Client: The target is archaeal translation initiation factor 2 subunit beta: MEGYEQLLEKAMEELPEQGSSGERFTLEKIKGHLEGNKTILINLRKIAKDIGRDENHLLKYLLRELATPGKYDGERAILGTKVAATLINKKIKKYVSEFVYCSECGKPDTKLLIEKEVTYLRCSACGIKKPVKNI

The starting antibody Fv is: VH: QVQLVQSGAEVKKPGSSVKVSCKASGKKSSFQIFHWVRQAPGQGLEWMGIIMILFGDTYYNQRFKGRVTITADESTSTAYMELSSLRSEDTAVYYCARDSYDKDALAYWGQGTLVTVSS VL: DIVMTQTPLSLSVTPGQPASISCRSSQSPVHSSGNRNRHWYLQKPGQSPQLLIYKISNRASGVPDRFSGSGSGTDFTLKISRVEAEDVGVYYCMQNLFKSTTFGQGTKLEIK

Computed backbone of the complex, before any changes:
């Protein structure tokens, strides 16, 4: 008798072959709007989650790269100046290149580790561990 | 379930350029690596270079010494290879191939594009 | 530049007999890329190449178990325990270092 386990197995067979989370990696564009002289970002936490990174690490990087103050306010990030979405997306891509993307194998299956005040990027796909810039 | 479809065959004169396209269809991912590989008649496979489609980062076989340019359009999942200053020795079938995350290998290949360089 | 050397460059095999193809890298595999960066491809007549063995010893989907791979250091080998008619074509080894990829010269397998 075909049961739940066989139905689940059929559903699993329909999923793409996936050895890591890298094949499902998606980098969506930043979403937001202006409120006065400030920029409101509504999906930055989701972007951080989708790329597997700490939301505060990503925000801190962006504030430095955009030379603007800012903070989270609930689910939103507030930047203290007007910043175009195209520039924000460019900086997010640079962040992914520097802190998510493995320079040895080109895969995003990585995490950041701090050992003795040095930040390392460790790739689970190829096993490399390399220092990266501290934020 | 990835399919790679390349542009059609071309006949070119020496000194001109050719641009071959490779469109990936099926399940999409922002993080894709495309390879270009060519094969001259009766010869083996020769790797030309790669592009990481999300960032446009490229790495080339130095044997082509700046004659090859690989580009991509992330929104259409299409990679392009342009070879300039064509010579008769560039007559070959040009393949695109996509790296597989779990195998670290070229698991998906296009059908190939014949480029003939004749005077 | 890394050179991948295949031996032999040509094989003529009676059906049912074994075949072996060796591949040697001019440089030791980098420690971080171990066996995962070395692969075998088959190009059947008139077709695009297809992945046969990946990461030294893993068969790609649909590849019969008469194909096997092994290797250590700079050397790796493809073996076919019993050659069949559909195995004809050109076999290529490859080393994928992400930023630099190299194929062997190819080994043509024919049926005697």
């Amino acid at each position: 008798m075909e049961g739940y386990e066989q139905l689940l197995e059929k559903a699993m067979e329909e999923l793409p072959e996936q050895g890591s989370s890298g094949e499902r990696f998606t980098l969506e564009k930043i979403k937001g709007h202006l409120e006065g002289n400030k920029t409101i970002l509504i999906n930055l936490r989701k972007i951080a989650k989708d790329i597997g990174r700490d939301e505060n690490h990503l925000l801190k990087y962006l504030l430095r790269e955009l030379a603007t103050p800012g903070k989270y306010d609930g689910e939103r990030a507030i930047l203290g100046t007007k910043v175009a979405a195209t520039l924000i997306n460019k900086k997010i891509k640079k962040y992914v290149s520097e802190f998510v993307y493995c320079s040895e194998c080109g895969k995003p299956d990585t995490k950041l580790l701090i050992e003795k005040e040095v930040t390392y990027l460790r790739c689970s796909a190829c096993g490399i561990k390399k220092p990266v810039k501290n934020i | 379930q990835v399919q790679l479809v390349q542009s059609g065959a071309e006949v070119k004169k020496p000194g001109s350029s050719v641009k071959v396209s490779c469109k990936a269809s099926g399940k999409k991912s922002s993080f894709q690596i495309f390879h270009w590989v060519r094969q001259a008649p009766g010869q083996g496979l020769e790797w030309m270079g790669i592009i990481m489609i999300l960032f446009g980062d490229t790495y080339y076989n130095q044997r082509f010494k700046g004659r090859v340019t690989i580009t991509a359009d992330e929104s259409t999942s299409t990679a392009y290879m342009e070879l300039s200053s064509l010579r008769s020795e560039d007559t070959a079938v040009y393949y695109c191939a996509r790296d597989s995350y779990d195998k670290d290998a070229l698991a998906y290949w296009g059908q190939g594009t014949l480029v003939t360089v004749s005077s | 530049d890394i050179v991948m050397t295949q031996t032999p460059l040509s094989l003529s095999v009676t059906p049912g007999q074994p075949a072996s193809i060796s591949c040697r890298s001019s440089q030791s595999p980098v420690h971080s890329s171990g066996n995962r960066n070395r692969h075998w491809y088959l190009q059947k007549p008139g077709q695009s190449p297809q992945l046969l063995i990946y990461k030294i010893s893993n068969r790609a989907s649909g590849v019969p178990d008469r194909f096997s791979g092994s290797g250590s250091g700079t050397d790796f080998t493809l073996k076919i325990s019993r050659v069949e008619a559909e195995d004809v074509g050109v076999y290529y080894c490859m080393q994928n270092l992400f930023k630099s990829t190299t194929f062997g010269q190819g080994t043509k397998l024919e049926i005697k």

Where do they meet?

Consultant: Numbering each chain sequentially, the site spans a target loop at G22 to L27, a helix bearing K93, V96 and S97, and a loop at Y101 to D109. CDR-H1 meets the first loop, CDR-H2 the helix, CDR-L3 the second loop, and CDR-H3 both loops. All structures and binding outcomes here are computed predictions, not measurements.

Client: Does the binder attach better with I to L at heavy position 33 and F to L at heavy 55?

Consultant: Yes, it is predicted to attach far better, and this design becomes the reference, the base for further substitutions. In CDR-H2, heavy L55 lies against target V96, S97 and Y101 as the phenylalanine does, while heavy 33 in CDR-H1 loses a faint touch on target G106. The pose shifts. The smaller leucine may fit the helix better, but either substitution could be responsible.

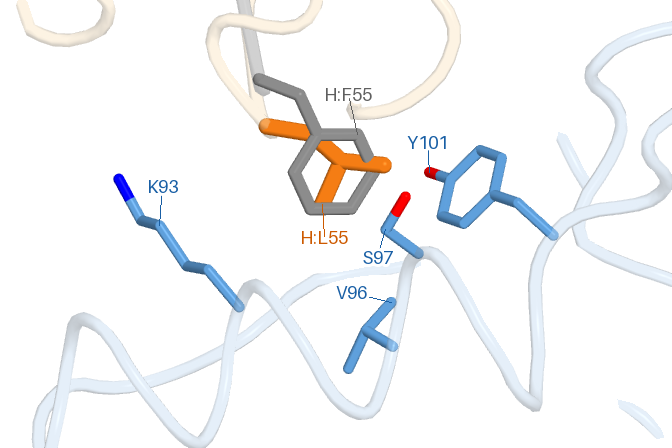
F to L at heavy 55 (old side chain gray, new orange), with target K93, V96, S97 and Y101 in blue. Each close-up shows one of several predicted models, with close polar atoms joined by dashes; some don't hold up in repeat predictions, and the text doesn't count them.

Client: What's the verdict on S to I at heavy 30 with Y to R at heavy 101?

Consultant: Unfavorable: much weaker predicted binding, with no reliable pose. In the reference, heavy S30 in CDR-H1 hydrogen-bonds to the backbone of target F25, and heavy Y101 in CDR-H3 bridges target G22, E23, K107 and D109. Disturbing either may loosen the hold on the loops.

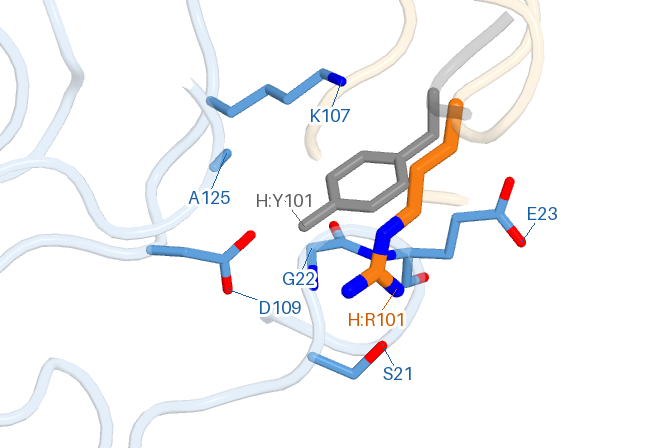
Y to R at heavy 101, overlaid on the earlier pose, with target S21, G22, E23, K107 and D109.

Client: Can M to E at heavy 52 with L to F at heavy 55 out-bind the reference?

Consultant: No, it is predicted to fall far short. Both reference residues rest against target Y101, where a new charge or a bulkier ring may fit poorly, though the pose is too uncertain to tell.

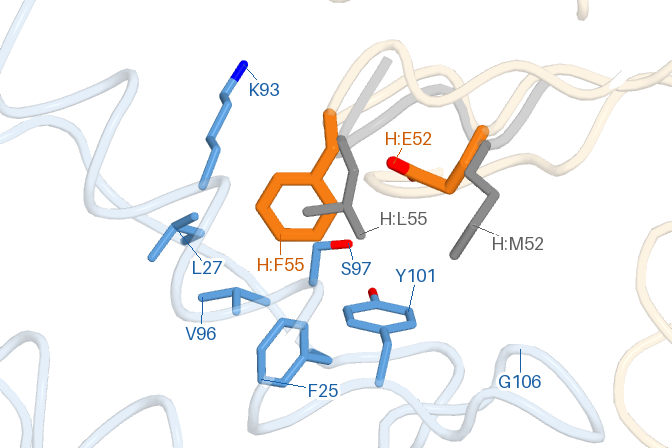
M to E at heavy 52 and L to F at heavy 55, overlaid on the earlier pose, with target V96, S97 and Y101.

Client: Do M to N at heavy 52 and L to I at heavy 54 favor binding or disfavor it?

Consultant: They favor it in the prediction, giving a new reference. Heavy N52 only grazes target Y101. Heavy I54 keeps a backbone hydrogen bond to target K93 but lacks leucine's packing against target F25 and L27. The pose moves, and these thinner contacts do not explain the gain.

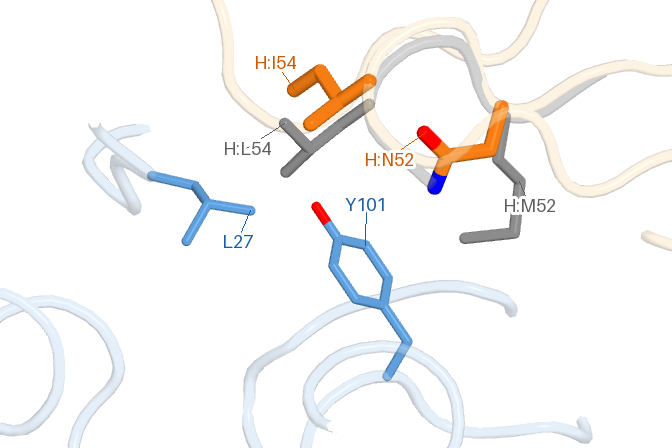
M to N at heavy 52 and L to I at heavy 54, the old binder overlaid on the new pose, with target L27 and Y101.

Client: Is the effect of R to Y at heavy 98 with S to T at light 33 positive, negative or null?

Consultant: Strongly negative for predicted affinity. In the reference, heavy R98 in CDR-H3 has no lasting target contact, and light S33 in CDR-L1 sits against target C126. Without a dependable new pose, the cause stays open.

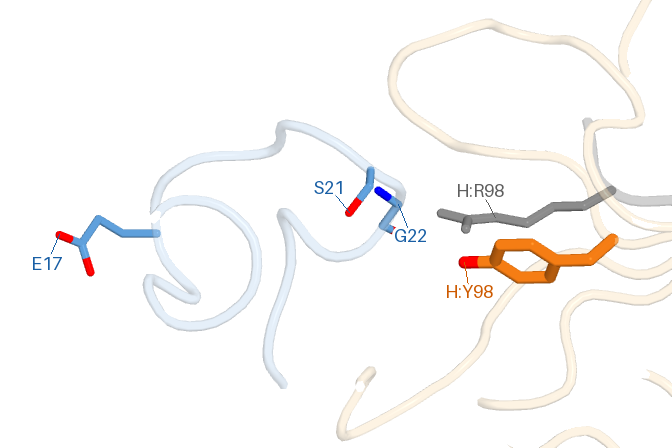
R to Y at heavy 98, with target E17, S21 and G22.

Client: Is binding lower or higher after S to E at heavy 30 and Y to H at heavy 101?

Consultant: Much lower, as modelled. The glutamate loses serine's hydrogen bonds to the backbone of target G22 and F25. The histidine rests on target R24, giving up tyrosine's links to target K107 and D109. The pose shifts, and framework heavy E74 loses its salt bridge to target K93.

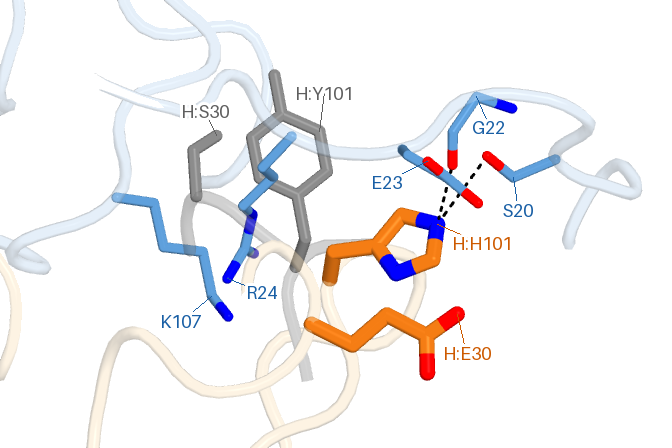
S to E at heavy 30 and Y to H at heavy 101, the old binder overlaid on the new pose, with target G22, E23, R24 and K107.

Client: Does it attach better with S to T at heavy 30 and Y to R at heavy 101?

Consultant: No, it is predicted to attach far less well. Threonine keeps the bond to target F25, and arginine forms a salt bridge with target D109, but tyrosine's contacts with target K107 vanish as the pose shifts. A charge pair may be a poor replacement for a ring lying along that lysine.

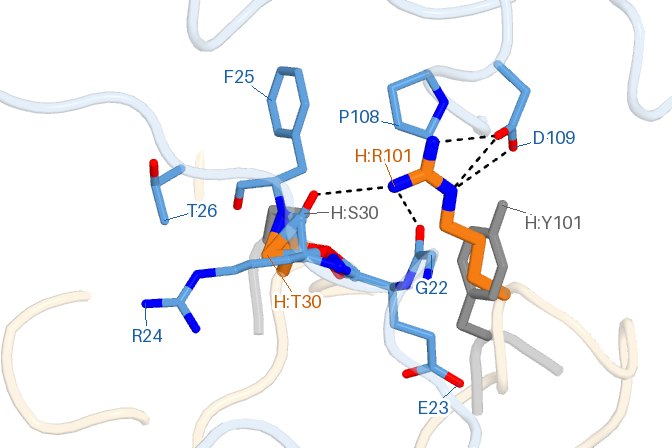
S to T at heavy 30 and Y to R at heavy 101, with target G22 to T26, P108 and D109.

Client: What's the verdict on I to Q at heavy 54 with D to Y at heavy 104?

Consultant: Unfavorable: far weaker computed binding. Glutamine bonds to target Y101, and the backbone bond to target K93 goes. In CDR-H3, the new tyrosine touches target K107, D109 and A125, but sacrifices aspartate's salt bridge with that lysine, which may matter more than the added packing.

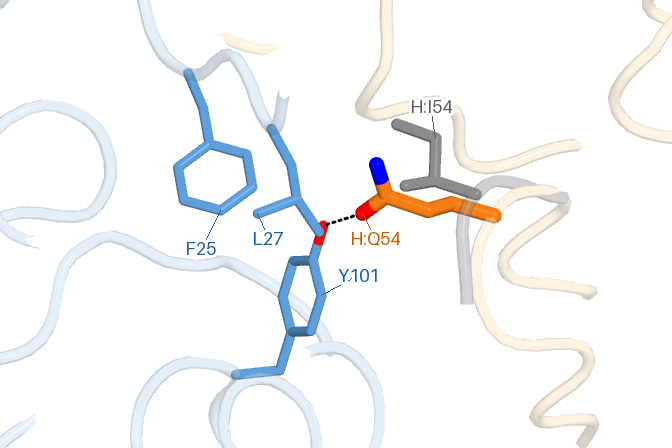
I to Q at heavy 54, with target F25, L27 and Y101.

Client: Can K to Y at heavy 27 with L to F at heavy 55 out-bind the reference?

Consultant: No, it falls far short in the prediction and cannot be placed reliably. Heavy K27 in CDR-H1 only brushes the target, whereas heavy L55 nestles among target K93, V96, S97 and Y101, so the phenylalanine is the likelier cause.

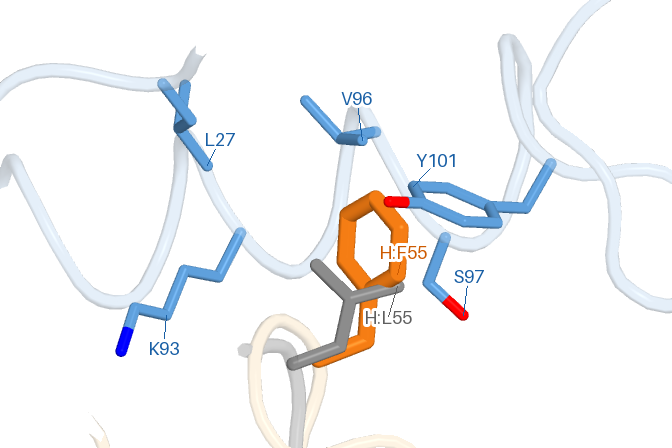
L to F at heavy 55, overlaid on the earlier pose, with target K93, V96, S97 and Y101.

Client: Do I to L at heavy 54 and Y to E at heavy 108 favor binding or disfavor it?

Consultant: They favor predicted binding, and this design becomes the reference. Heavy 54, leucine again, keeps its backbone bond to target K93. Heavy 108 in CDR-H3 makes no lasting target contact as either residue, so the contacts leave the gain unexplained.

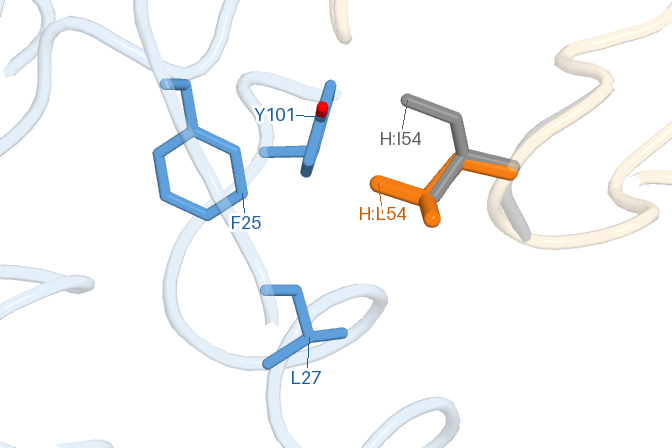
I to L at heavy 54, the old binder overlaid on the new pose, with target F25, L27 and Y101.

Client: Is the effect of L to I at heavy 55 with Y to P at heavy 101 positive, negative or null?

Consultant: Strongly negative for computed affinity. Isoleucine loses target V96, suggesting that branching matters here. Proline keeps target G22 and E23 but, lacking both a backbone NH and a hydroxyl, makes neither of tyrosine's hydrogen bonds to target K107 and D109.

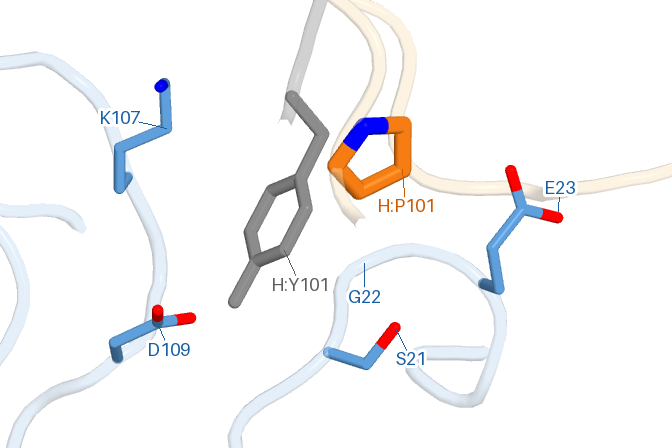
Y to P at heavy 101, with target G22, E23, K107 and D109.

Client: Is binding lower or higher after K to Y at heavy 27 and T to P at heavy 58?

Consultant: Lower, by prediction. Neither position holds the target before or after, but heavy D57 loses its hydrogen bond to target S97. The neighboring proline may distort CDR-H2.

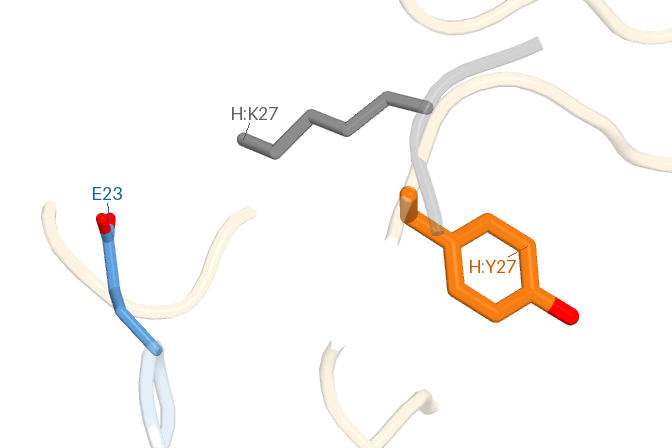
K to Y at heavy 27, with target E23.

Client: Does it attach better with D to G at heavy 57 and S to G at light 32?

Consultant: No, it is expected to attach far less well, and its pose is uncertain. Glycine removes the heavy-chain carboxylate that bonds to target S97, while light S32 only skims target C126. Both glycines may also slacken their loops.

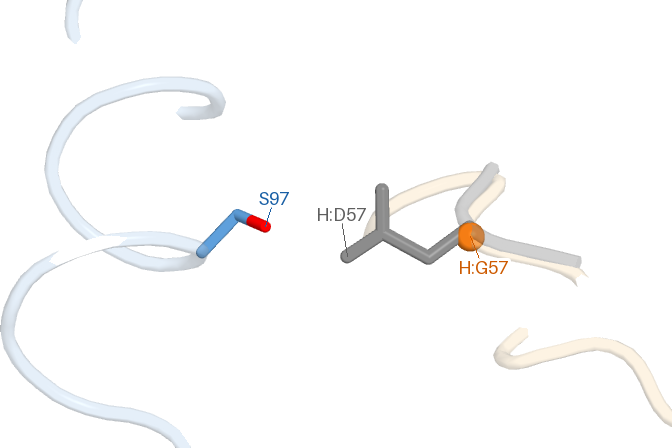
D to G at heavy 57, overlaid on the earlier pose, with target S97.

Client: What's the verdict on F to L at heavy 31 with L to T at heavy 55?

Consultant: Unfavorable: much weaker modelled binding. Heavy 31 in CDR-H1 loses its packing against target K107. The small, polar threonine keeps only target Y101 and lets go of the helix. Both positions probably need more nonpolar surface.

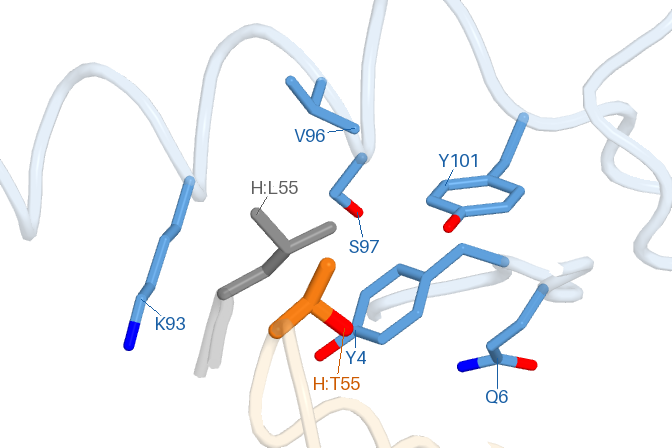
L to T at heavy 55, with target K93, V96, S97 and Y101.

Client: Can L to K at heavy 33 with L to P at heavy 55 out-bind the reference?

Consultant: No, it is predicted to fall far short. Lysine merely brushes target C105 to K107, bringing like charges near each other. Proline loses target K93 and V96, and heavy L54 loses its backbone bond to target K93, perhaps because the loop bends differently.

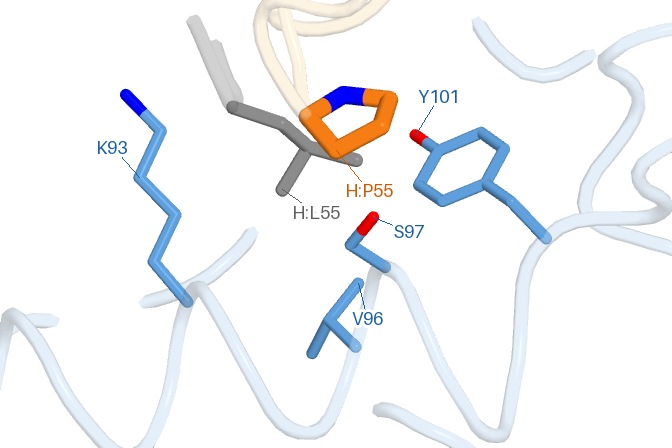
L to P at heavy 55, with target K93, V96, S97 and Y101.

Client: Do L to F at heavy 55 and R to T at light 36 favor binding or disfavor it?

Consultant: They strongly disfavor predicted binding, leaving no trustworthy pose. Light R36 in CDR-L1 has no stable target contact in the reference, so suspicion again falls on a ring replacing leucine against the helix.

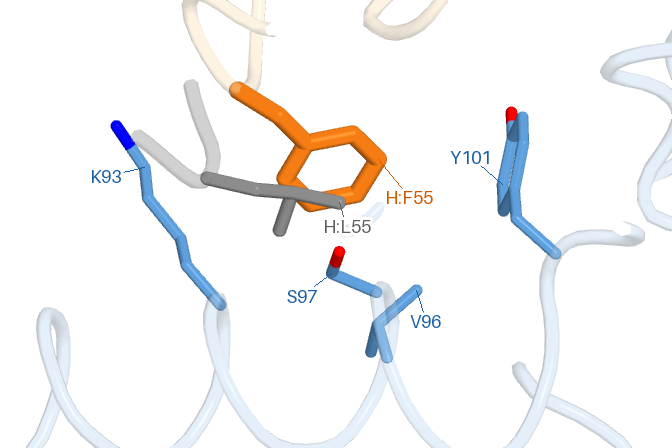
L to F at heavy 55, with target K93, V96, S97 and Y101.

Client: Is the effect of S to T at heavy 30 with K to L at light 99 positive, negative or null?

Consultant: Strongly negative for expected affinity, with the pose unresolved. In the reference, light K99 in CDR-L3 hydrogen-bonds to the backbone of target S103, which a leucine side chain cannot do. Threonine's extra methyl may also fit poorly beside target F25.

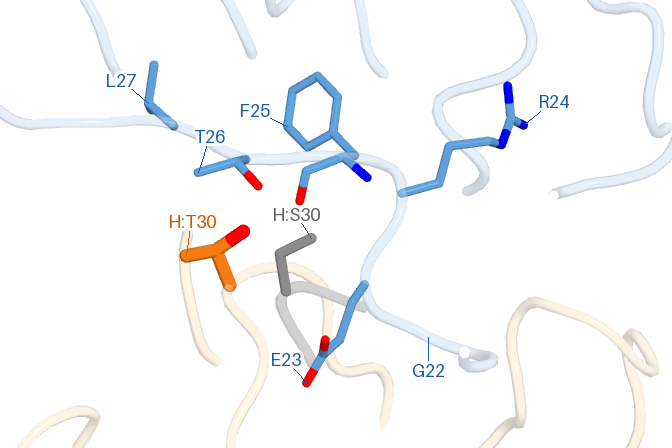
S to T at heavy 30, with target G22 to L27.

Client: Which design ranks best overall?

Consultant: The one carrying I to L at heavy 33, M to N at heavy 52, F to L at heavy 55 and Y to E at heavy 108. It is predicted to bind far better than the start, with a confidently modelled interface: VH: QVQLVQSGAEVKKPGSSVKVSCKASGKKSSFQLFHWVRQAPGQGLEWMGIINILLGDTYYNQRFKGRVTITADESTSTAYMELSSLRSEDTAVYYCARDSYDKDALAEWGQGTLVTVSS VL: DIVMTQTPLSLSVTPGQPASISCRSSQSPVHSSGNRNRHWYLQKPGQSPQLLIYKISNRASGVPDRFSGSGSGTDFTLKISRVEAEDVGVYYCMQNLFKSTTFGQGTKLEIK

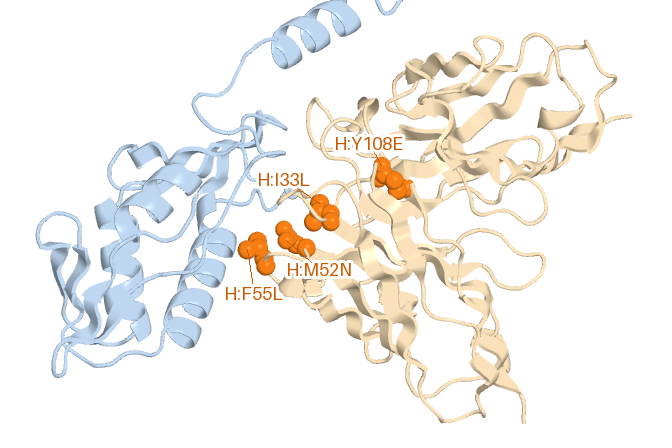
The whole final complex, target pale blue and binder pale orange, with side chains that differ from the start as orange spheres.

Client: What does this target want from a binder?

Consultant: At the helix, the predictions favor leucine at heavy 55, supported by acidic heavy D57 and E74 pairing with target S97 and K93. Across the loops, they favor a small hydroxyl at heavy 30 for the backbone of target F25, and tyrosine at heavy 101 spanning target G22, E23, K107 and D109. Aromatic heavy F31 and acidic heavy D104 also engage target K107, while light F98 and K99 cover target S103 to G106 with a ring and a hydrogen-bond donor.

They disfavor designs with aromatic, beta-branched or proline residues at heavy 55, larger residues at heavy 30, or replacements for heavy Y101. Because the substitutions come in pairs, each single-position preference remains an inference.